# Shaping a nanobody against a ricin B lectin domain

Our target is a ricin B lectin domain-containing protein from Dactylosporangium.

Target sequence: MVNAQSGLTIAVAGGATGNGGLIVQTGGSGRAQQWRVEDVGAGCYQLANAHSGMAMDNPGGSTGNGTQMQQWSFAPGNINQTWCFYEAGGGLYSIRNRASGLLLAVRAGSSGEGDAVQQWAGDPAAPQPSQSWRLVPA

Starting nanobody, numbered sequentially along the chain: QVQLVESGGGLVQAGGSLRLSCAASGSTSRFIEEGWYRQAPGKQRELVAAIDYKGRILYADSVKGRFTLSRDNAKNTVYLQMNSLKPEDTAVYYCNVFHKRAYWGQGTQVTVSS

Predicted complex (target, then binder):
């Protein structure tokens, strides 16, 4: 997954393997930025980090804009860990958290290595570049 | 701008059935996703069933084969038919629709006695 604004991928900060490891954008390479997709149906998935085995997780099912995503122990069916993908045209996707309804995003204007991957309100059919992702094979 | 009116909850004996309704009113004719969630005391809210704009339906594993989600586009209403109810289905059931943002119903209590 490559962000349309920053050109960076999604990783667990510092290759952390524990609950609460923060999700950041990175230009680096390695297993900490690779995510296995677990299909849960209807265009929705759980995402498991290839390094830690943990799920991309919305902390506590937060509904707040700007909440940084974390990794957490994989829990099948957990809506905090369920991400729905919507085509936005041009090979781009918006990615909605099932618990919050908010889109996976980086902060507007963010392009920095290690900057937070967060959630933010948006239109799944017309996401801003900060809320748009290209899917890149691992 | 979207208002959701839920109905159909109540008390029922195990093995019984209930039908929940959620009528949407307001300025929208299309939702990205519509469905039902539930939350029991001390537990996280969980998805029960959802239908997306392509007509794909997703059920929680715990309700597959017992619950049926349906939609009446003319009435802007989604229904949840709940059959073979079990005590573990006891929860507050919330209607949810999504169009640019999430809208939630007020919740309706479903209580299944043994």
């Amino acid at each position: 997954m490559v962000n349309a604004q920053s050109g960076l991928t999604i990783a667990v900060a510092g290759g952390a393997t524990g609950n609460g490891g923060l999700i950041v954008q990175t230009g680096g390479s390695g297993r900490a930025q690779q995510w296995r997709v677990e299909d849960v149906g209807a265009g929705c998935y759980q995402l498991a980090n290839a390094h830690s085995g943990m799920a991309m997780d919305n902390p506590g099912g937060s509904t707040g804009n700007g909440t940084q995503m974390q990794q957490w122990s994989f829990a099948p069916g957990n809506i905090n860990q369920t991400w729905c993908f919507y085509e936005a045209g041009g090979g781009l996707y918006s990615i909605r958290n099932r618990a919050s309804g908010l889109l996976l995003a980086v902060r507007a204007g963010s392009s920095g290595e290690g900057d937070a991957v967060q959630q933010w309100a948006g239109d799944p059919a017309a996401p801003q570049p900060s809320q748009s992702w290209r899917l890149v094979p691992a | 701008q979207v208002q959701l009116v839920e109905s159909g909850g109540g008390l029922v004996q195990a093995g019984g059935s209930l039908r929940l309704s959620c009528a949407a009113s307001g300025s929208t004719s299309r939702f990205i996703e519509e469905g039902w969630y539930r939350q029991a005391p001390g537990k996280q809210r969980e998805l029960v069933a959802a239908i997306d704009y392509k007509g794909r339906i997703l059920y929680a594993d715990s309700v597959k084969g017992r619950f049926t989600l349906s939609r009446d586009n003319a009435k802007n209403t989604v229904y949840l038919q709940m059959n073979s109810l079990k005590p573990e289905d006891t929860a507050v059931y919330y209607c949810n629709v999504f169009h640019k943002r999430a809208y939630w119903g007020q919740g309706t209590q479903v209580t299944v006695s043994s």

Every structure here is predicted, and every change in binding is judged by a computed score rather than by experiment.

## Round 1: H99I

We begin in the nanobody's CDR3 with H99I, replacing a histidine that has no lasting contact with the target. The substitution is predicted to be deleterious, so the starting sequence remains our working design. The variant cannot be placed reliably on the target, and the contacts don't tell us why.

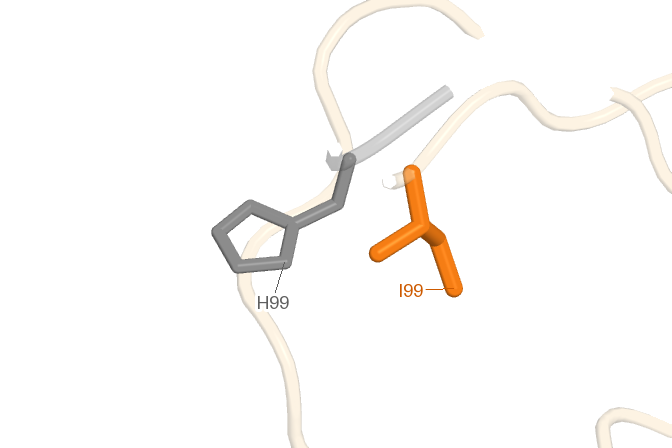
H99I, with the old side chain gray and the new one orange; target residues, otherwise blue, are too distant to appear. Here and below, any dashes link polar atoms that lie close in one sampled model; the description keeps to bonds found in a majority of the models.

## Round 2: A50L+Y53L+K100N

In CDR2, Ala50 grazes target Arg98 and Tyr53 rests against target Tyr86; in CDR3, Lys100 meets target Asp123. Changing all three is inferior by the score, and leaves no dependable binding mode. Losing a positive charge beside the aspartate may contribute, but we can't separate the substitutions.

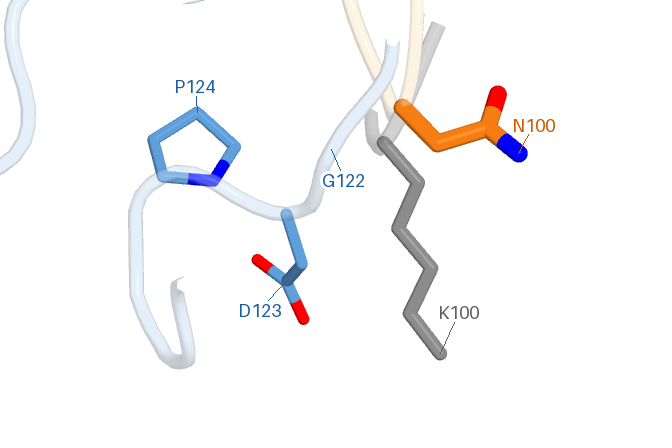
K100N beside target Gly122, Asp123 and Pro124.

## Round 3: I32L+R56N+F98Y

Now we change a residue in each CDR. Ile32 touches target Tyr86, Arg56 touches target Ala42, and Phe98 lies against target Arg96, Gly101 and Pro124. The combination is predicted to be deleterious. Its placement is uncertain, so we have no contacts with which to assign blame.

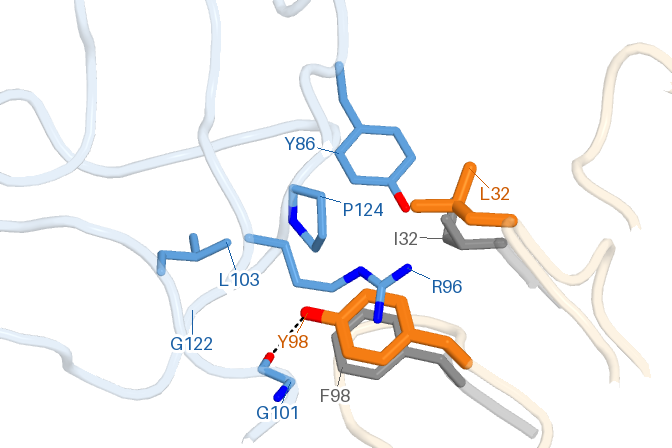
F98Y and I32L with target Tyr86, Arg96, Gly101 and Pro124.

## Round 4: I32V+E33R+Y53L

The binder's Ile32 and Tyr53 both lean on target Tyr86, while Glu33, in CDR1, forms salt bridges with target Arg96 and Arg98. By the score, this variant is inferior. No convincing complex emerges. An arginine facing two arginines suggests repulsion, although the smaller side chains beside Tyr86 could also matter.

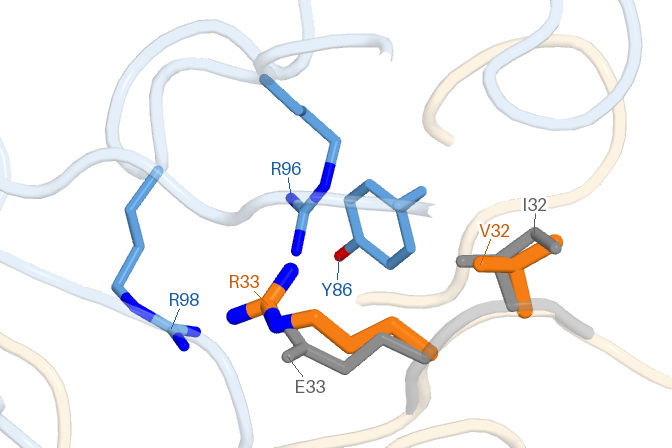
E33R and I32V laid onto the working design's pose, near target Tyr86, Arg96 and Arg98.

## Round 5: L58A

Leu58, in CDR2, sits against target Gly41, and here we trim it to alanine. The result is far superior by the score and becomes our working design.

Ala58 still reaches that glycine. Elsewhere, binder Ile32 gains contact with target Pro124 and binder Asp52 with target Ala42, though framework Tyr37 loses its hydrogen bond to target Arg98. Glycine presents little besides backbone, so a short side chain plausibly lets the surfaces settle together.

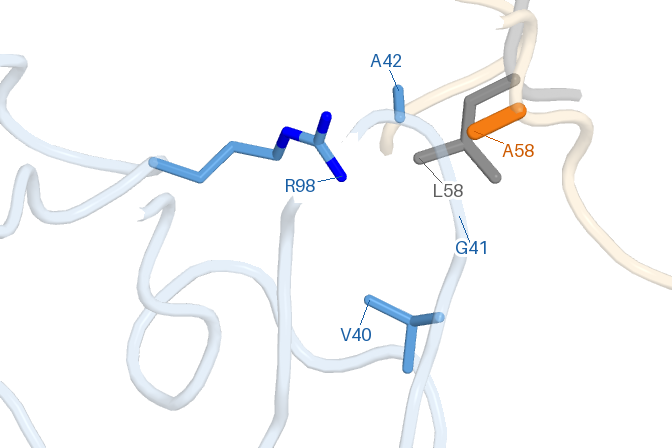
L58A with target Val40, Gly41, Ala42 and Arg98.

## Round 6: R56Q

Staying in CDR2, we put glutamine in place of Arg56, which contacts target Ala42. This is predicted to be strongly deleterious, with no trustworthy placement. Arginine's reach or charge may matter, but a contact with alanine hardly explains so large an effect.

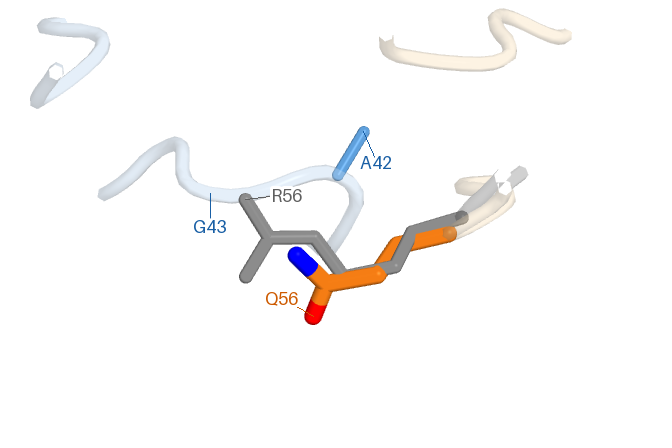
R56Q near target Ala42 and Gly43.

## Round 7: D52N

Asp52 in CDR2 also touches target Ala42. What happens if we keep its shape and remove its charge? The substitution is predicted to be beneficial, and we carry it forward.

Asn52 keeps the contact and adds a hydrogen bond to that alanine's backbone. Binder Tyr53 now bonds to the backbone of target Glu87, and binder Tyr37 recovers its bond to target Arg98 while leaving target Ile79. Unlike aspartate, asparagine can donate a hydrogen bond from its side chain, which may suit this exposed backbone.

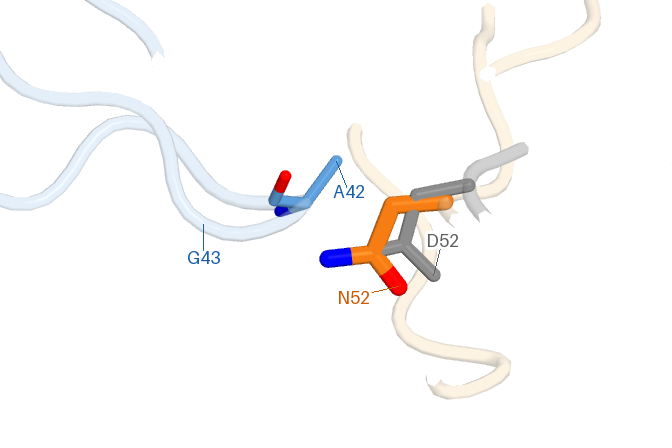
D52N beside target Ala42 and Gly43.

## Round 8: F98Y+H99I+A102N

Back in CDR3, Phe98 lies against target Arg96, Gly101 and Pro124, while His99 and Ala102 have no consistent partners. This trio is superior by the score, and all three join the working design.

Tyr98 preserves the ring's contacts and hydrogen-bonds to the backbone of target Gly101. Ile99 brushes target Pro124, and Asn102 skims target residues 98 to 101. Binder Lys100 gains a salt bridge with target Asp123, and binder Tyr37 returns to target Ile79. The new hydroxyl is a tempting explanation, but nothing isolates it. Notice that H99I alone was unfavorable earlier; here it may be tolerated or simply outweighed.

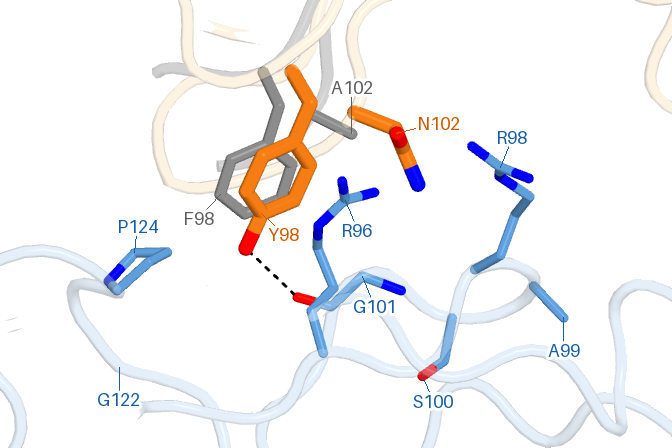
F98Y and A102N with target Arg96, Arg98, Gly101 and Pro124.

## Round 9: Y53D

Tyr53 in CDR2 rests on target Tyr86 and bonds to the backbone of target Glu87. Aspartate here is predicted to be neutral, so we keep tyrosine. Asp53 both touches and hydrogen-bonds to Tyr86, while a salt bridge between binder Lys54 and target Glu87 disappears. Gains and losses may roughly cancel.

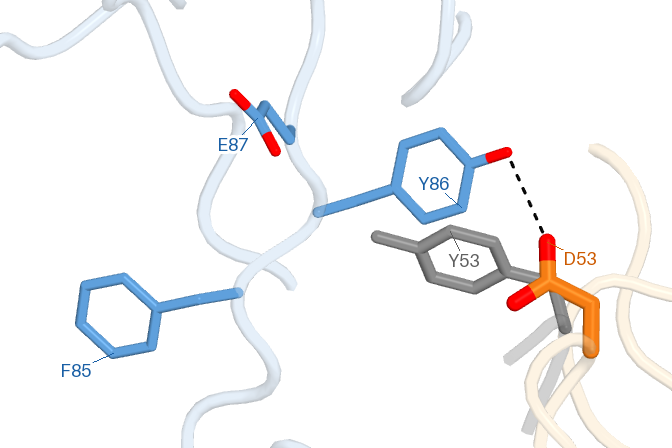
Y53D with target Phe85, Tyr86 and Glu87.

## Round 10: E33Y+Y53I+I57W

Here we replace Glu33, the partner of target Arg96 and Arg98; Tyr53, which engages target Tyr86 and Glu87; and CDR2's Ile57, which just reaches target Ala42. The variant is far inferior by the score and finds no clear binding mode. As in round 4, lost salt bridges are a reasonable suspect, but Glu33 never changes alone.

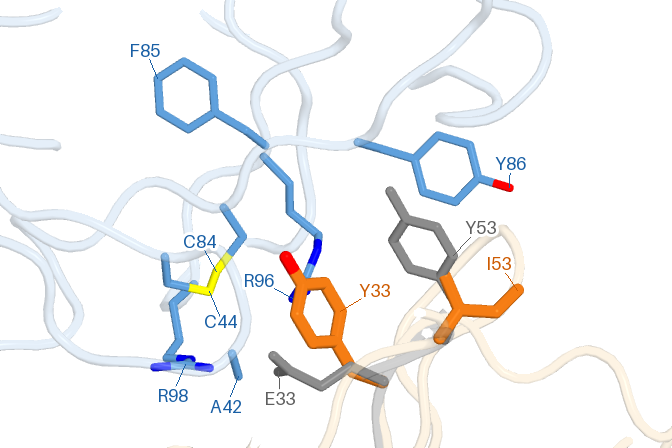
E33Y and Y53I laid onto the working design's pose, near target Tyr86, Arg96 and Arg98.

## Round 11: Y98E

Binder Tyr98 spans target Arg96, Gly101 and Pro124, bonding to the glycine's backbone. How does glutamate fare beside that arginine? It is predicted to be strongly deleterious.

Glu98 retains only the Arg96 contact, without forming a salt bridge, and binder Lys100 loses its bridge to target Asp123. This site appears to need a broad ring more than a complementary charge.

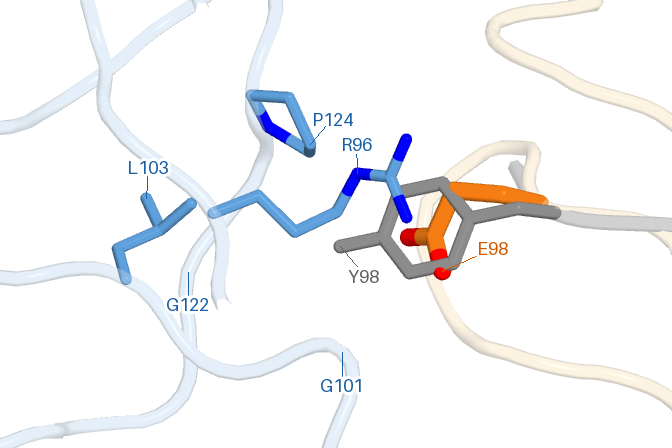
Y98E among target Arg96, Gly101, Leu103 and Pro124.

## Round 12: R30D+A58R+I99E

Arg30, in CDR1, lightly touches target Tyr86 and Ala125. Binder Ala58 sits on target Gly41, and binder Ile99 brushes target Pro124. With all three replaced, the design is far inferior by the score, and its position is unresolved. Renewed bulk at 58 would fit round 5 as an explanation, though the two new acids may contribute.

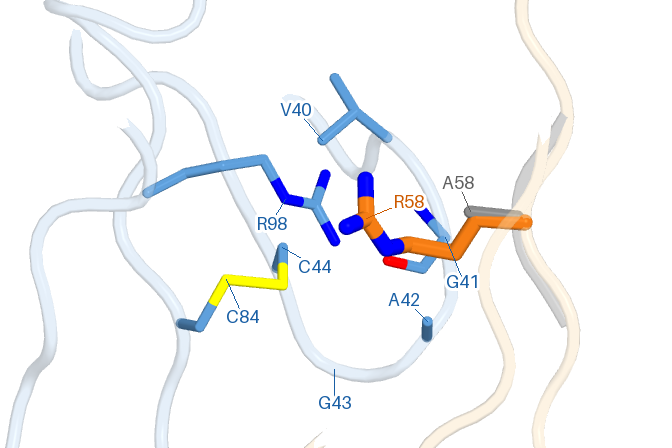
A58R laid onto the working design's pose, near target Val40, Gly41 and Ala42.

## Round 13: I32L+N52D+K54R

On the binder, Ile32 contacts target Tyr86, Asn52 bonds to target Ala42, and Lys54 pairs with target Glu87. The score is essentially unchanged, and our working design stands.

Leu32 reaches target Tyr86 and Pro124, Asp52 touches Ala42 without the hydrogen bond, and both Arg54 and Tyr53 lack their bonds to Glu87. In exchange, binder Arg56 meets target Ala42, binder Tyr98 meets target Tyr86, and binder Asn102 bonds to the backbone of target Arg98. These gains may offset undoing round 7.

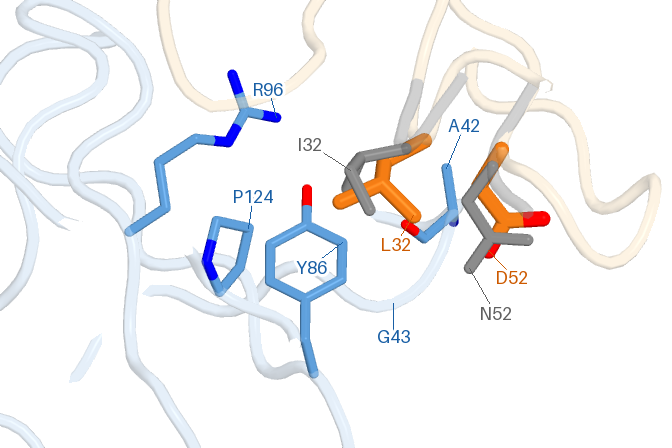
I32L and N52D with target Ala42, Tyr86 and Pro124.

## Round 14: R30K

Next, lysine replaces binder Arg30, which has only glancing contact with target Tyr86 and Ala125. The prediction is neutral, and we retain arginine. Lys30 has no stable partner, and binder Tyr53 loses its bond to target Glu87, suggesting that neither interaction contributes much.

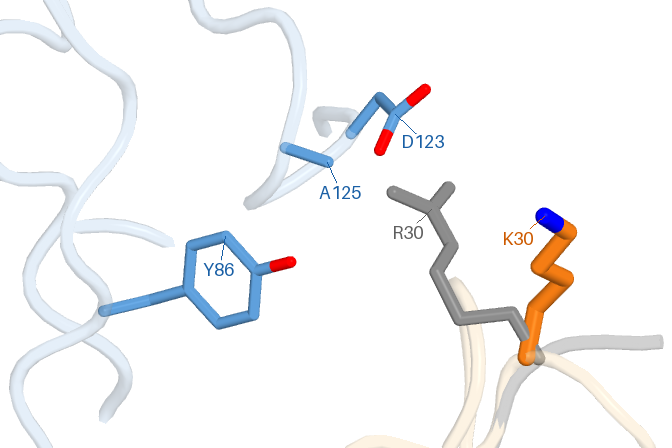
R30K near target Tyr86, Asp123 and Ala125.

## Round 15: R30L+Y98D+I99F

Binder Arg30 and Ile99 lie at the fringe of the interface, while Tyr98 covers target Arg96, Gly101 and Pro124. Together, these substitutions are predicted to be strongly deleterious, and no reliable complex results. Trading the ring for an acid echoes round 11, although we can't clear the other two changes.

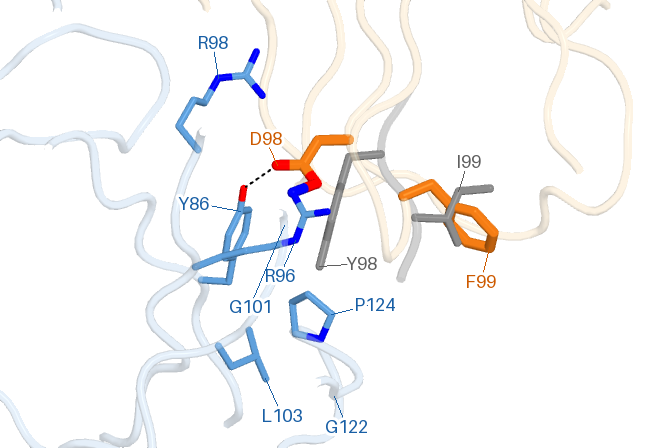
Y98D and I99F with target Arg96, Gly101 and Pro124.

## What this target asks of a binder

Our best design is the one from round 8, carrying D52N+L58A+F98Y+H99I+A102N. It is far superior to the start by the score, and its interface is confidently predicted.

Final sequence: QVQLVESGGGLVQAGGSLRLSCAASGSTSRFIEEGWYRQAPGKQRELVAAINYKGRIAYADSVKGRFTLSRDNAKNTVYLQMNSLKPEDTAVYYCNVYIKRNYWGQGTQVTVSS

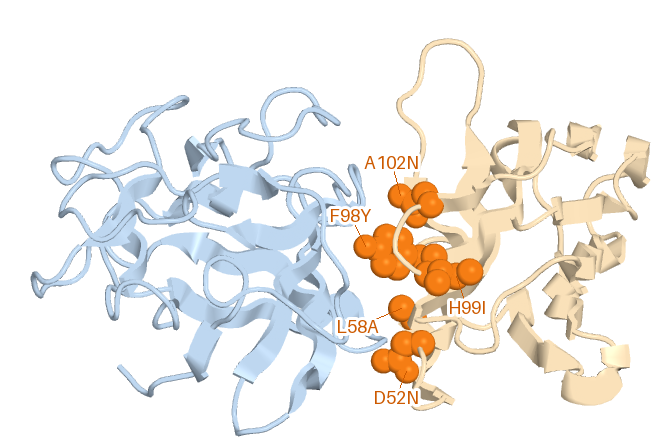
The final complex, with the target pale blue, the binder pale orange and the substituted side chains as orange spheres.

So what do the predictions favor? The clearest lessons come from single substitutions: a small residue at binder position 58 against target Gly41, a neutral amide at 52 beside the backbone of target Ala42, and an aromatic ring at 98 across target Arg96, Gly101 and Pro124. They also favor keeping binder Arg56, for reasons that remain unclear.

Around these, the modelled interface pairs binder Glu33 with target Arg96 and Arg98, and binder Lys54 and Lys100 with target Glu87 and Asp123, respectively. Binder Ile32 and Tyr53 cover target Tyr86, while framework Tyr37 and Leu47 support target Arg98. There is some latitude, since position 53 accepts aspartate and position 30 accepts lysine.

The predictions argue against an acid at binder position 98, bulk at 58 and, more tentatively, giving up the negative charge at 33.